# A nanobody against a DUF6630 family protein

A phenylalanine on one strand of the target, a DUF6630 family protein from Riemerella anatipestifer, lay among acidic neighbours and gave the site its mixed greasy and charged character. No structure or outcome described here was measured; all are computed predictions.

Target sequence: MHNGLTFNSDWKVDYDDLSQFISEEIQQEFTIKDKEMWQIAEKIEKESDFTMLNIDTQMDSYSLFICEKSEKERILEIARKLDFPIEAHF

Starting nanobody: QVQLVESGGGLVRTGGSLRLSCAASGSGADILQSKWYRQAPGLQREWIATIYTSGQTSYASSVEGRFTGSRENEETVYLYLNNLEPEDTAVYYCEVLILATLRSYWGQGTQVTVSS

This is the structural model for those sequences.
Amino acid sequence: MHNGLTFNSDWKVDYDDLSQFISEEIQQEFTIKDKEMWQIAEKIEKESDFTMLNIDTQMDSYSLFICEKSEKERILEIARKLDFPIEAHF
Amino acid sequence: QVQLVESGGGLVRTGGSLRLSCAASGSGADILQSKWYRQAPGLQREWIATIYTSGQTSYASSVEGRFTGSRENEETVYLYLNNLEPEDTAVYYCEVLILATLRSYWGQGTQVTVSS
Repeated sequence: MHNGLTFNSDWKVDYDDLSQFISEEIQQEFTIKDKEMWQIAEKIEKESDFTMLNIDTQMDSYSLFICEKSEKERILEIARKLDFPIEAHF
Repeated sequence: QVQLVESGGGLVRTGGSLRLSCAASGSGADILQSKWYRQAPGLQREWIATIYTSGQTSYASSVEGRFTGSRENEETVYLYLNNLEPEDTAVYYCEVLILATLRSYWGQGTQVTVSS
């Protein structure tokens, strides 16, 4: 799957598609075991150099992207200063 | 409004080099992350490179060692194509994630043609 830089879904997530998105972004096989987004994000951080962030859409939906773990705090700080809704917690 | 302009394609001989450019413009057009793709006639679009926020990069095996992605500044990324082969002939596309909108944008594509 080469659907670009973000994964967009309503709250009924297709976890096979999400697993493929994550695997392509981190360049290694990633398997979703627990279907809570915070658990998925935690596993990404544990098994790779990356993390997953959610762009708050103000709806029951997800717009997810994968970024370098080392850049996580910098991205969140930039978003906060611009009053932009990015979150690392689900 | 964010606009994305790709450039730098052209006709080169085998072994030649090109620099592709992907420039975002408009209010708040800072690039958070970007990807490069290519599509040869009759084939599916192929991912070739990712340029992360830090400027770190990753590549498809088909281009690793020959192509180099880089971040020029907050609004512009480059893809350096070296040691080009006829099989690299394709339309090259960039996709960027823009911080101010948190949406991805695609360029119109730039043609690269490598002659033997």

Numbering runs sequentially along each chain rather than by an antibody scheme. The nanobody's CDR2 faced that phenylalanine, F50, along with target E68 and E71. CDR1 and CDR3 met target L5 and a hydrophobic patch around F65, I78 and F84. Every substitution was made in the nanobody, starting from the baseline, the best design so far.

## CDR2 and the neighbouring loops

The first mutant carried T to S at position 53, Q to R at position 56 and S to D at position 58. T53 had rested against target E71, while Q56 and S58 only grazed target E68 and Q27. It was predicted to outperform the starting design and became the baseline. S53 hydrogen-bonded to E71, D58 lay against Q27, and R56 formed a salt bridge with target D49 while leaning on F50. Arginine plausibly suited an acid beside a ring, though the credit could not be divided.

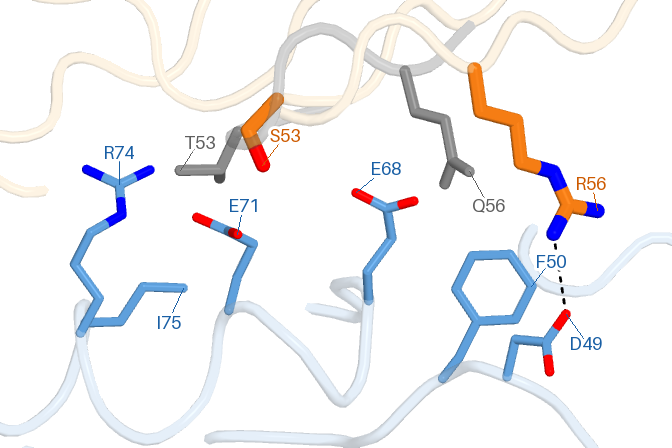
T to S at position 53 and Q to R at position 56 near target D49, F50 and E71, with old side chains gray, new ones orange and target residues blue. Here and below, any dashes link polar atoms that lie close in one sampled model; the text follows the consensus of the predictions, so the two can differ.

Next came Q to I at position 33, K to W at position 35 and R to M at position 56. Q33 and K35 had hydrogen-bonded to the target backbone at I66 and G4, and K35 and R56 had paired with target E25 and D49. With these in place, predicted binding was far worse, and no reliable complex emerged. Hydrophobic replacements probably could not make up for the polar links.

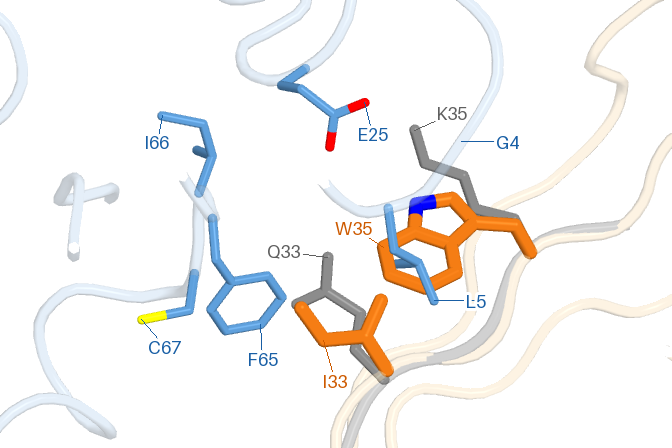
Q to I at position 33 and K to W at position 35, overlaid on the earlier pose near target G4, E25 and I66.

Another mutant combined L to V at position 32, R to K at position 56 and L to M at position 99. L32 had touched target F65 and I75, R56 had paired with D49, and L99 had touched I78. It performed worse than the baseline in the prediction. M99 spread across target R74, I75 and I78, but V32 barely reached I75 and K56 made no lasting contact. Positive charge alone did not appear to replace arginine.

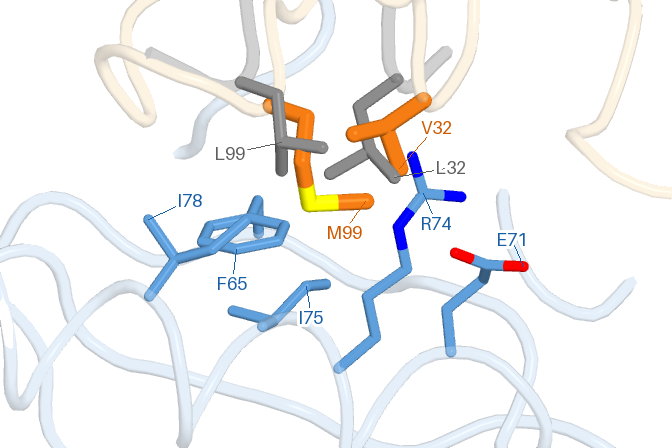
L to M at position 99 and L to V at position 32 beside target F65, I75 and I78.

Y to W at position 52 came with L to V at position 102. Y52 had touched target F50 and E68 and hydrogen-bonded to the E25 backbone; L102 had met target A79, F84 and I86. Predicted affinity increased, and this mutant became the baseline. W52 lost the hydrogen bond but added target I66, while V102 traded A79 for I55. The broader ring may have more than repaid the lost bond.

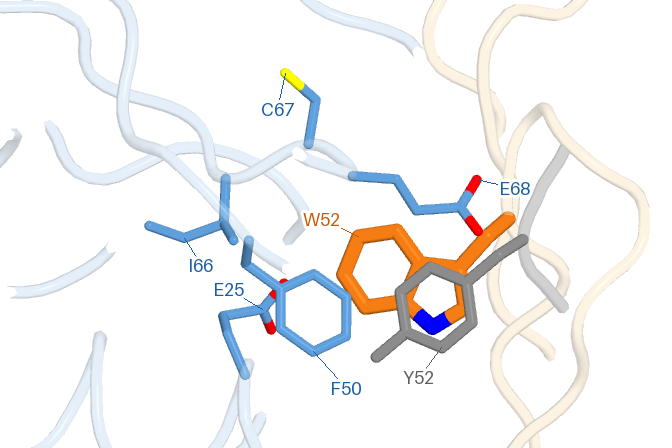
Y to W at position 52 beside target F50, I66 and E68.

## CDR3 and the hydrophobic surfaces

L to P at position 97 and L to F at position 99 replaced leucines that touched target F65 and I78. The computed effect on binding was strongly unfavorable, leaving no dependable pose. Proline may have distorted the loop, or phenylalanine crowded the patch.

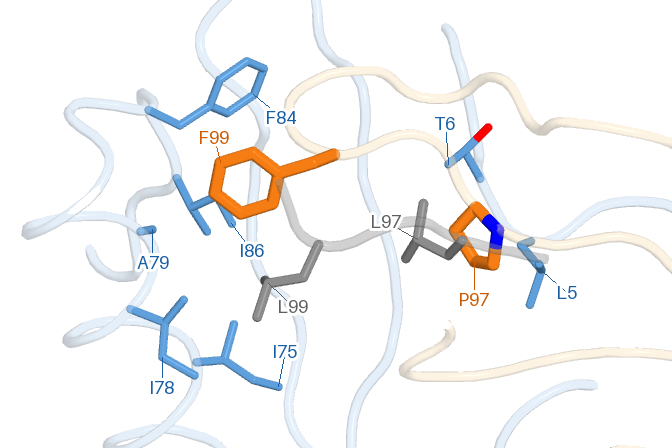
L to P at position 97 and L to F at position 99, overlaid on the earlier pose near target L5, I78 and F84.

The next mutant carried S to R at position 34, S to D at position 53 and T to N at position 101. S53 had hydrogen-bonded to target E68 and E71; S34 and T101 only brushed target L5 and F84. All told, it was predicted to bind much more weakly. D53 paired with target R74 but sat close to E71, where repulsion likely cost more. R34 and N101 found no stable partners, and binder K35 lost its bond to target G4.

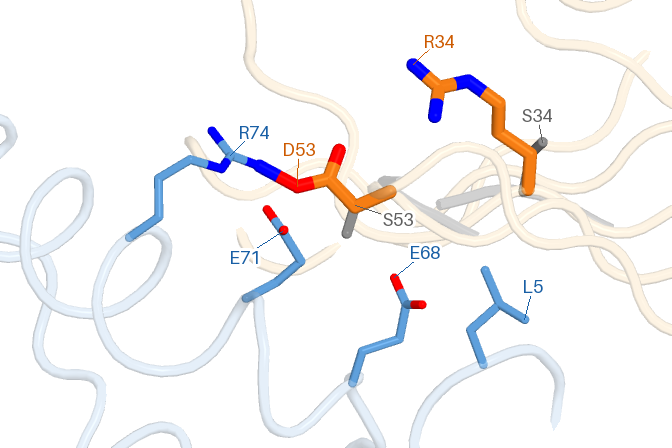
S to D at position 53 and S to R at position 34 near target L5, E71 and R74.

W to A at position 52 removed the ring lying against target F50, I66 and E68, and V to L at position 102 altered the residue touching target I55, F84 and I86. This mutant fell far below the baseline in predicted binding and could not be placed reliably. Leucine had served at 102 earlier, so the missing ring was the likelier cause.

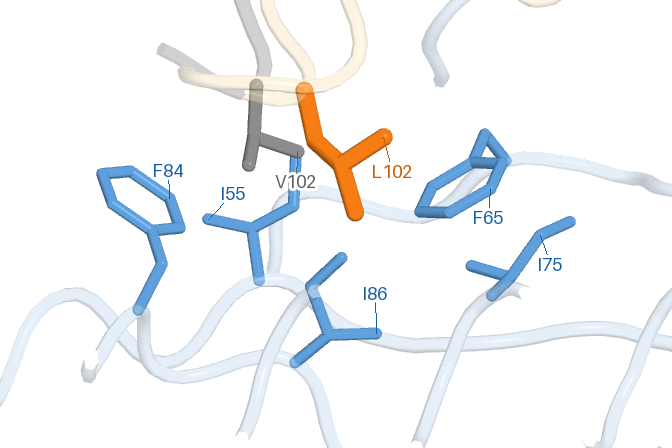
V to L at position 102, overlaid on the earlier pose near target I55, F84 and I86.

Y to L at position 59 and L to I at position 97 changed residues that skimmed target Q27 and touched F65, respectively. With both in place, the modelled target was engaged less well. I97 kept F65 and added L5, L59 had no consistent partner, and binder Y37 lost its hold on target N3 and G4. That indirect loss may have mattered.

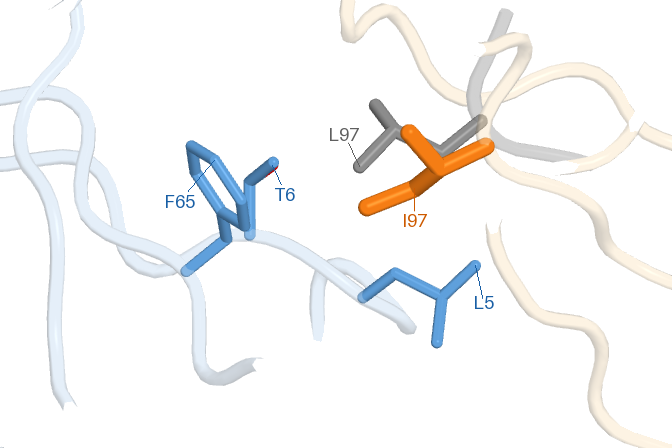
L to I at position 97 near target L5 and F65.

W to I at position 52 was paired with E to N at position 95. W52 had covered target F50, I66 and E68, and E95 had hydrogen-bonded to the target backbone at L5. The mutant performed far worse in the prediction, with no credible pose. Isoleucine lacked a flat face and asparagine had less reach; either could have been responsible.

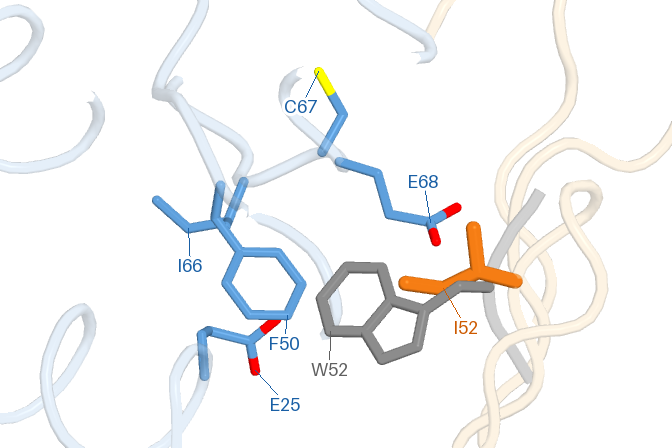
W to I at position 52, overlaid on the earlier pose near target F50, I66 and E68.

A to S at position 100 accompanied V to L at position 102. A100 had grazed target L82 and F84, and V102 had met I55, F84 and I86. Predicted affinity roughly matched the baseline, which was retained. S100 remained marginal and L102 kept valine's partners, suggesting that this patch accepted either aliphatic residue.

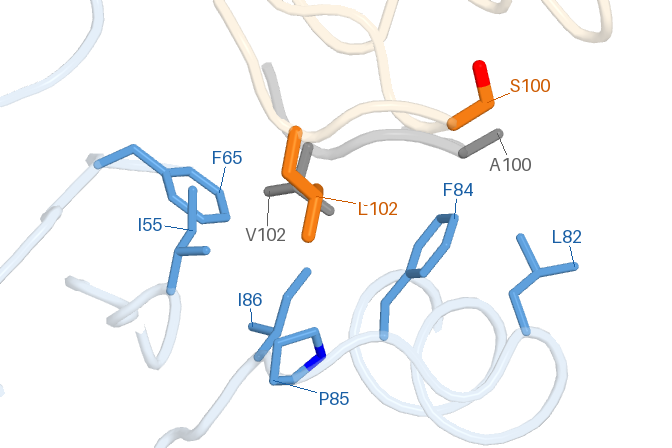
V to L at position 102 and A to S at position 100 near target I55, F84 and I86.

## The strand edge and the acidic rim

S to N at position 54 and L to V at position 97 followed. S54 had hydrogen-bonded to target E68 through both backbone and side chain, and L97 had touched F65. The predicted effect was severely unfavorable, and no trustworthy complex formed. Asparagine may have fitted E68 poorly, or valine fallen short of F65.

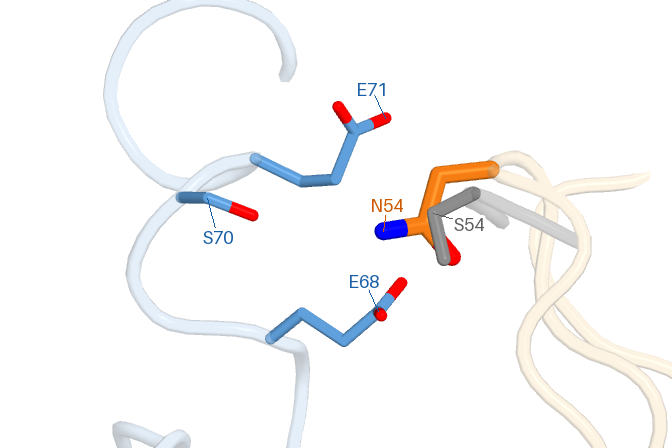
S to N at position 54, overlaid on the earlier pose near target E68 and E71.

Q to R at position 33 and W to S at position 52 replaced the hydrogen-bond partner of target I66 and the ring against F50. Overall, this mutant was expected to bind far more weakly, and its placement was uncertain. Again, a design without a large residue at 52 had fared badly, though arginine may have contributed.

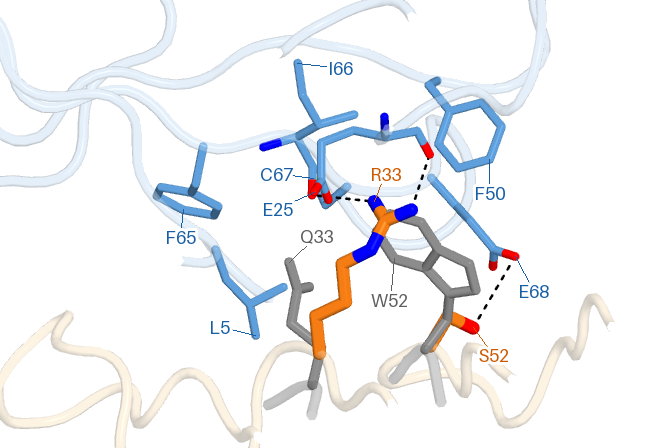
Q to R at position 33 and W to S at position 52 near target F50, I66 and E68.

S to A at position 34 came with W to F at position 52. S34 had barely met target L5, while W52 lay against F50, I66 and E68. This mutant was predicted to outperform the baseline and replaced it. F52 kept F50 and E68, A34 stayed peripheral, and binder Q33 and K35 gained contact with target L5 and G4. The smaller ring or the alanine may have let CDR1 settle closer.

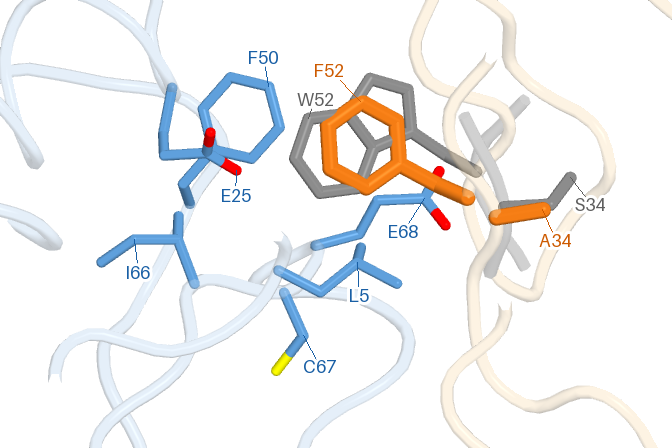
W to F at position 52 and S to A at position 34 near target L5, F50 and E68.

Q to Y at position 33 and Y to Q at position 59 were then tried. Q33 had touched target L5 and bonded to the I66 backbone, while Y59 skimmed Q27. With these in place, predicted binding was far poorer. Y33 bonded to target E25 instead, Q59 made no lasting contact, and binder K35 and Y37 lost their bonds to target G4. New CDR3 contacts apparently did not offset the lost backbone bonds.

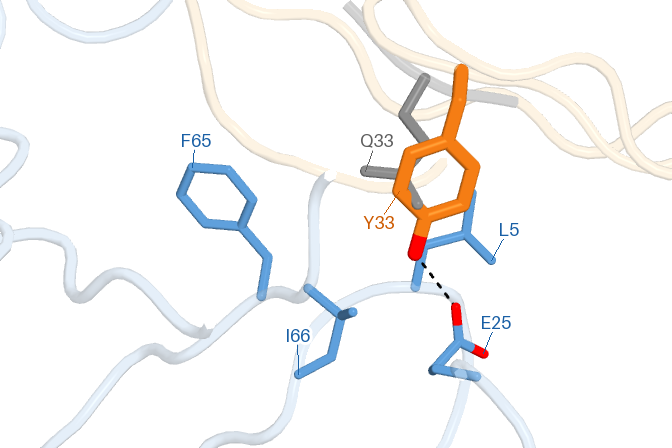
Q to Y at position 33 near target L5, E25 and I66.

The next mutant combined F to R at position 52, Y to H at position 59 and L to I at position 99. The old residues had met target F50 and E68, Q27 (faintly), and I78 and F84, respectively. It performed worse in the prediction. R52 kept both partners and bonded to the target E25 backbone, H59 lost contact, and I99 exchanged F84 for I75. Arginine's long, flat-tipped side chain perhaps partly imitated a ring, but the contacts did not single out a cause.

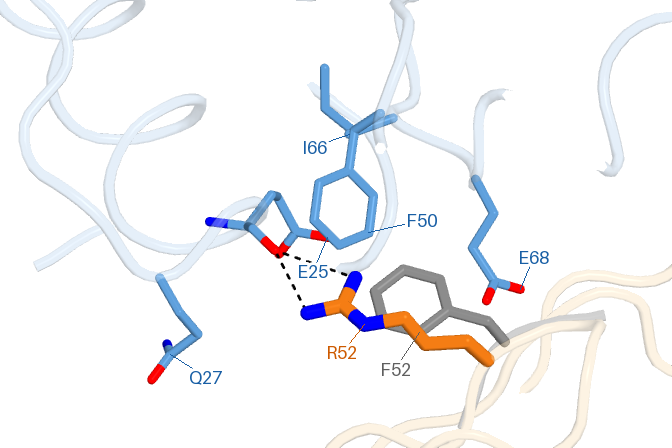
F to R at position 52 near target E25, F50 and E68.

Q to L at position 33, S to I at position 53 and A to V at position 100 came together. Q33 and S53 had hydrogen-bonded to target I66 and E71, and A100 touched F84. Computed affinity decreased. L33 lay against target L5 and F65, I53 against E71, and V100 against F84. Both hydrogen bonds were gone, and nonpolar contact probably failed to compensate.

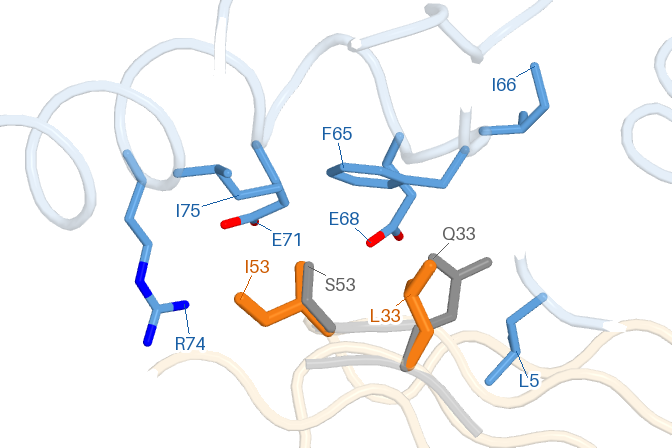
S to I at position 53 and Q to L at position 33 near target F65, I66 and E71.

S to K at position 54 was joined by A to S at position 100. S54 had been bonded to target E68, and A100 had touched F84. The modelled effect on binding was highly unfavorable. K54 gained a salt bridge with target E71 but lost E68 and approached the positive R74, while S100 barely reached F84. Serine at 100 had been tolerated before, which pointed toward the lysine.

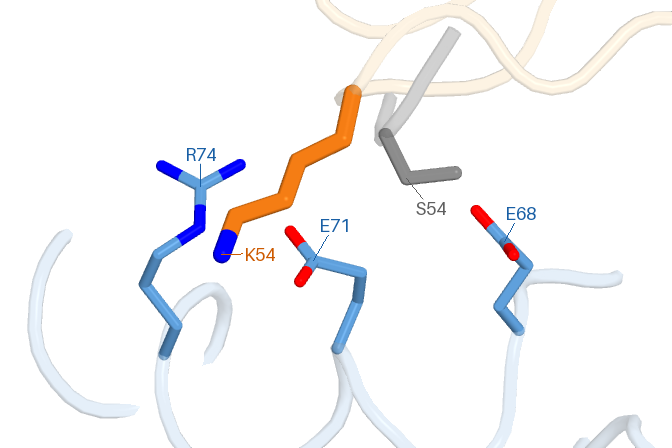
S to K at position 54 near target E68, E71 and R74.

## CDR3 and the N-terminal loop

F to W at position 52 enlarged the ring against target F50 and E68, and S to I at position 104 changed a residue with no regular partner. On balance, predicted binding was weaker. W52 added target I66 and C67, and I104 reached L5 and T6, but binder L32 lost target F65 and L99 lost F84. The added bulk may have shifted the nanobody off that patch.

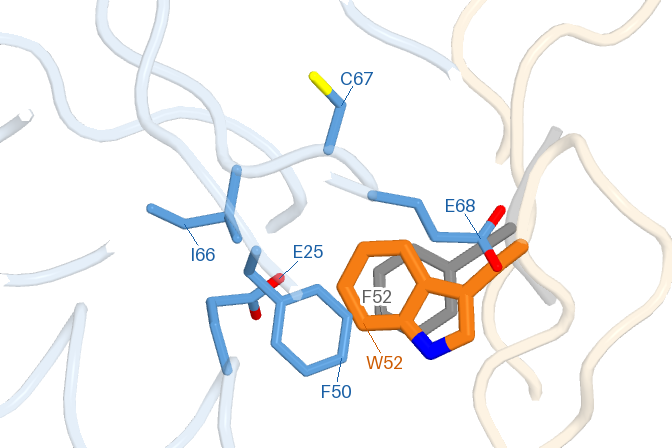
F to W at position 52 near target F50, I66, C67 and E68.

G to N at position 28, which made no sustained contact, was combined with L to F at position 97, which touched target F65. This mutant about matched the baseline in predicted binding and was not carried forward. N28 stayed free, and F97 exchanged F65 for target T6 and I55, seemingly an even trade.

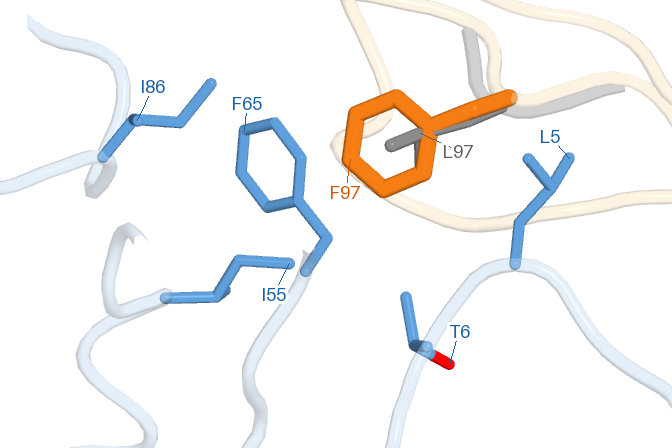
L to F at position 97 near target T6, I55 and F65.

## The whole interface

The best design overall was the mutant that introduced A34 and F52, which also inherited S53, R56, D58 and V102. Its predicted binding was far better than that of the start, and its interface was modelled with confidence.

Final nanobody: QVQLVESGGGLVRTGGSLRLSCAASGSGADILQAKWYRQAPGLQREWIATIFSSGRTDYASSVEGRFTGSRENEETVYLYLNNLEPEDTAVYYCEVLILATVRSYWGQGTQVTVSS

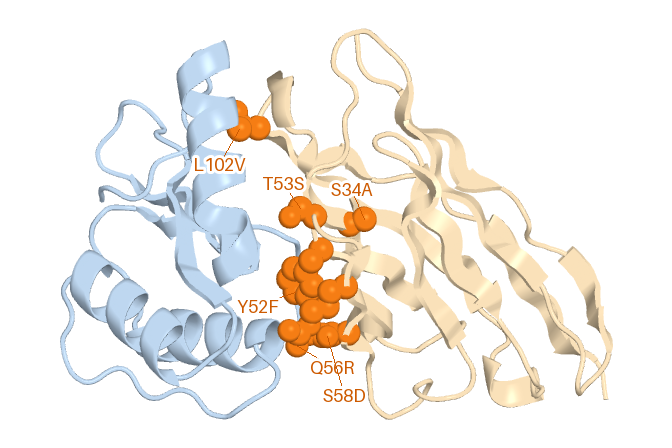
The final complex, with the target pale blue, the nanobody pale orange and side chains that differ from the start as orange spheres.

Because substitutions came in groups, the preferences at single positions remain inferences. In CDR2, the predictions favored an aromatic ring at 52 against target F50, with phenylalanine in the best design. They also favored serines at 53 and 54 to bond with target E71 and E68, and arginine at 56 to reach D49.

The favored designs kept binder Q33, K35, Y37 and E95 bonded to the target backbone at I66, G4 and L5, with K35 also pairing with E25. Against the hydrophobic patch they used leucine at 32 and 99, leucine or phenylalanine at 97, and valine or leucine at 102.

The predictions argued against losing the ring at 52, trading backbone hydrogen bonds for hydrophobic bulk, and placing proline or β-branched residues at 97. They also disfavored charges at 53 and 54, where target E71 and R74 lay so close together that a salt bridge to one brought a like charge near the other.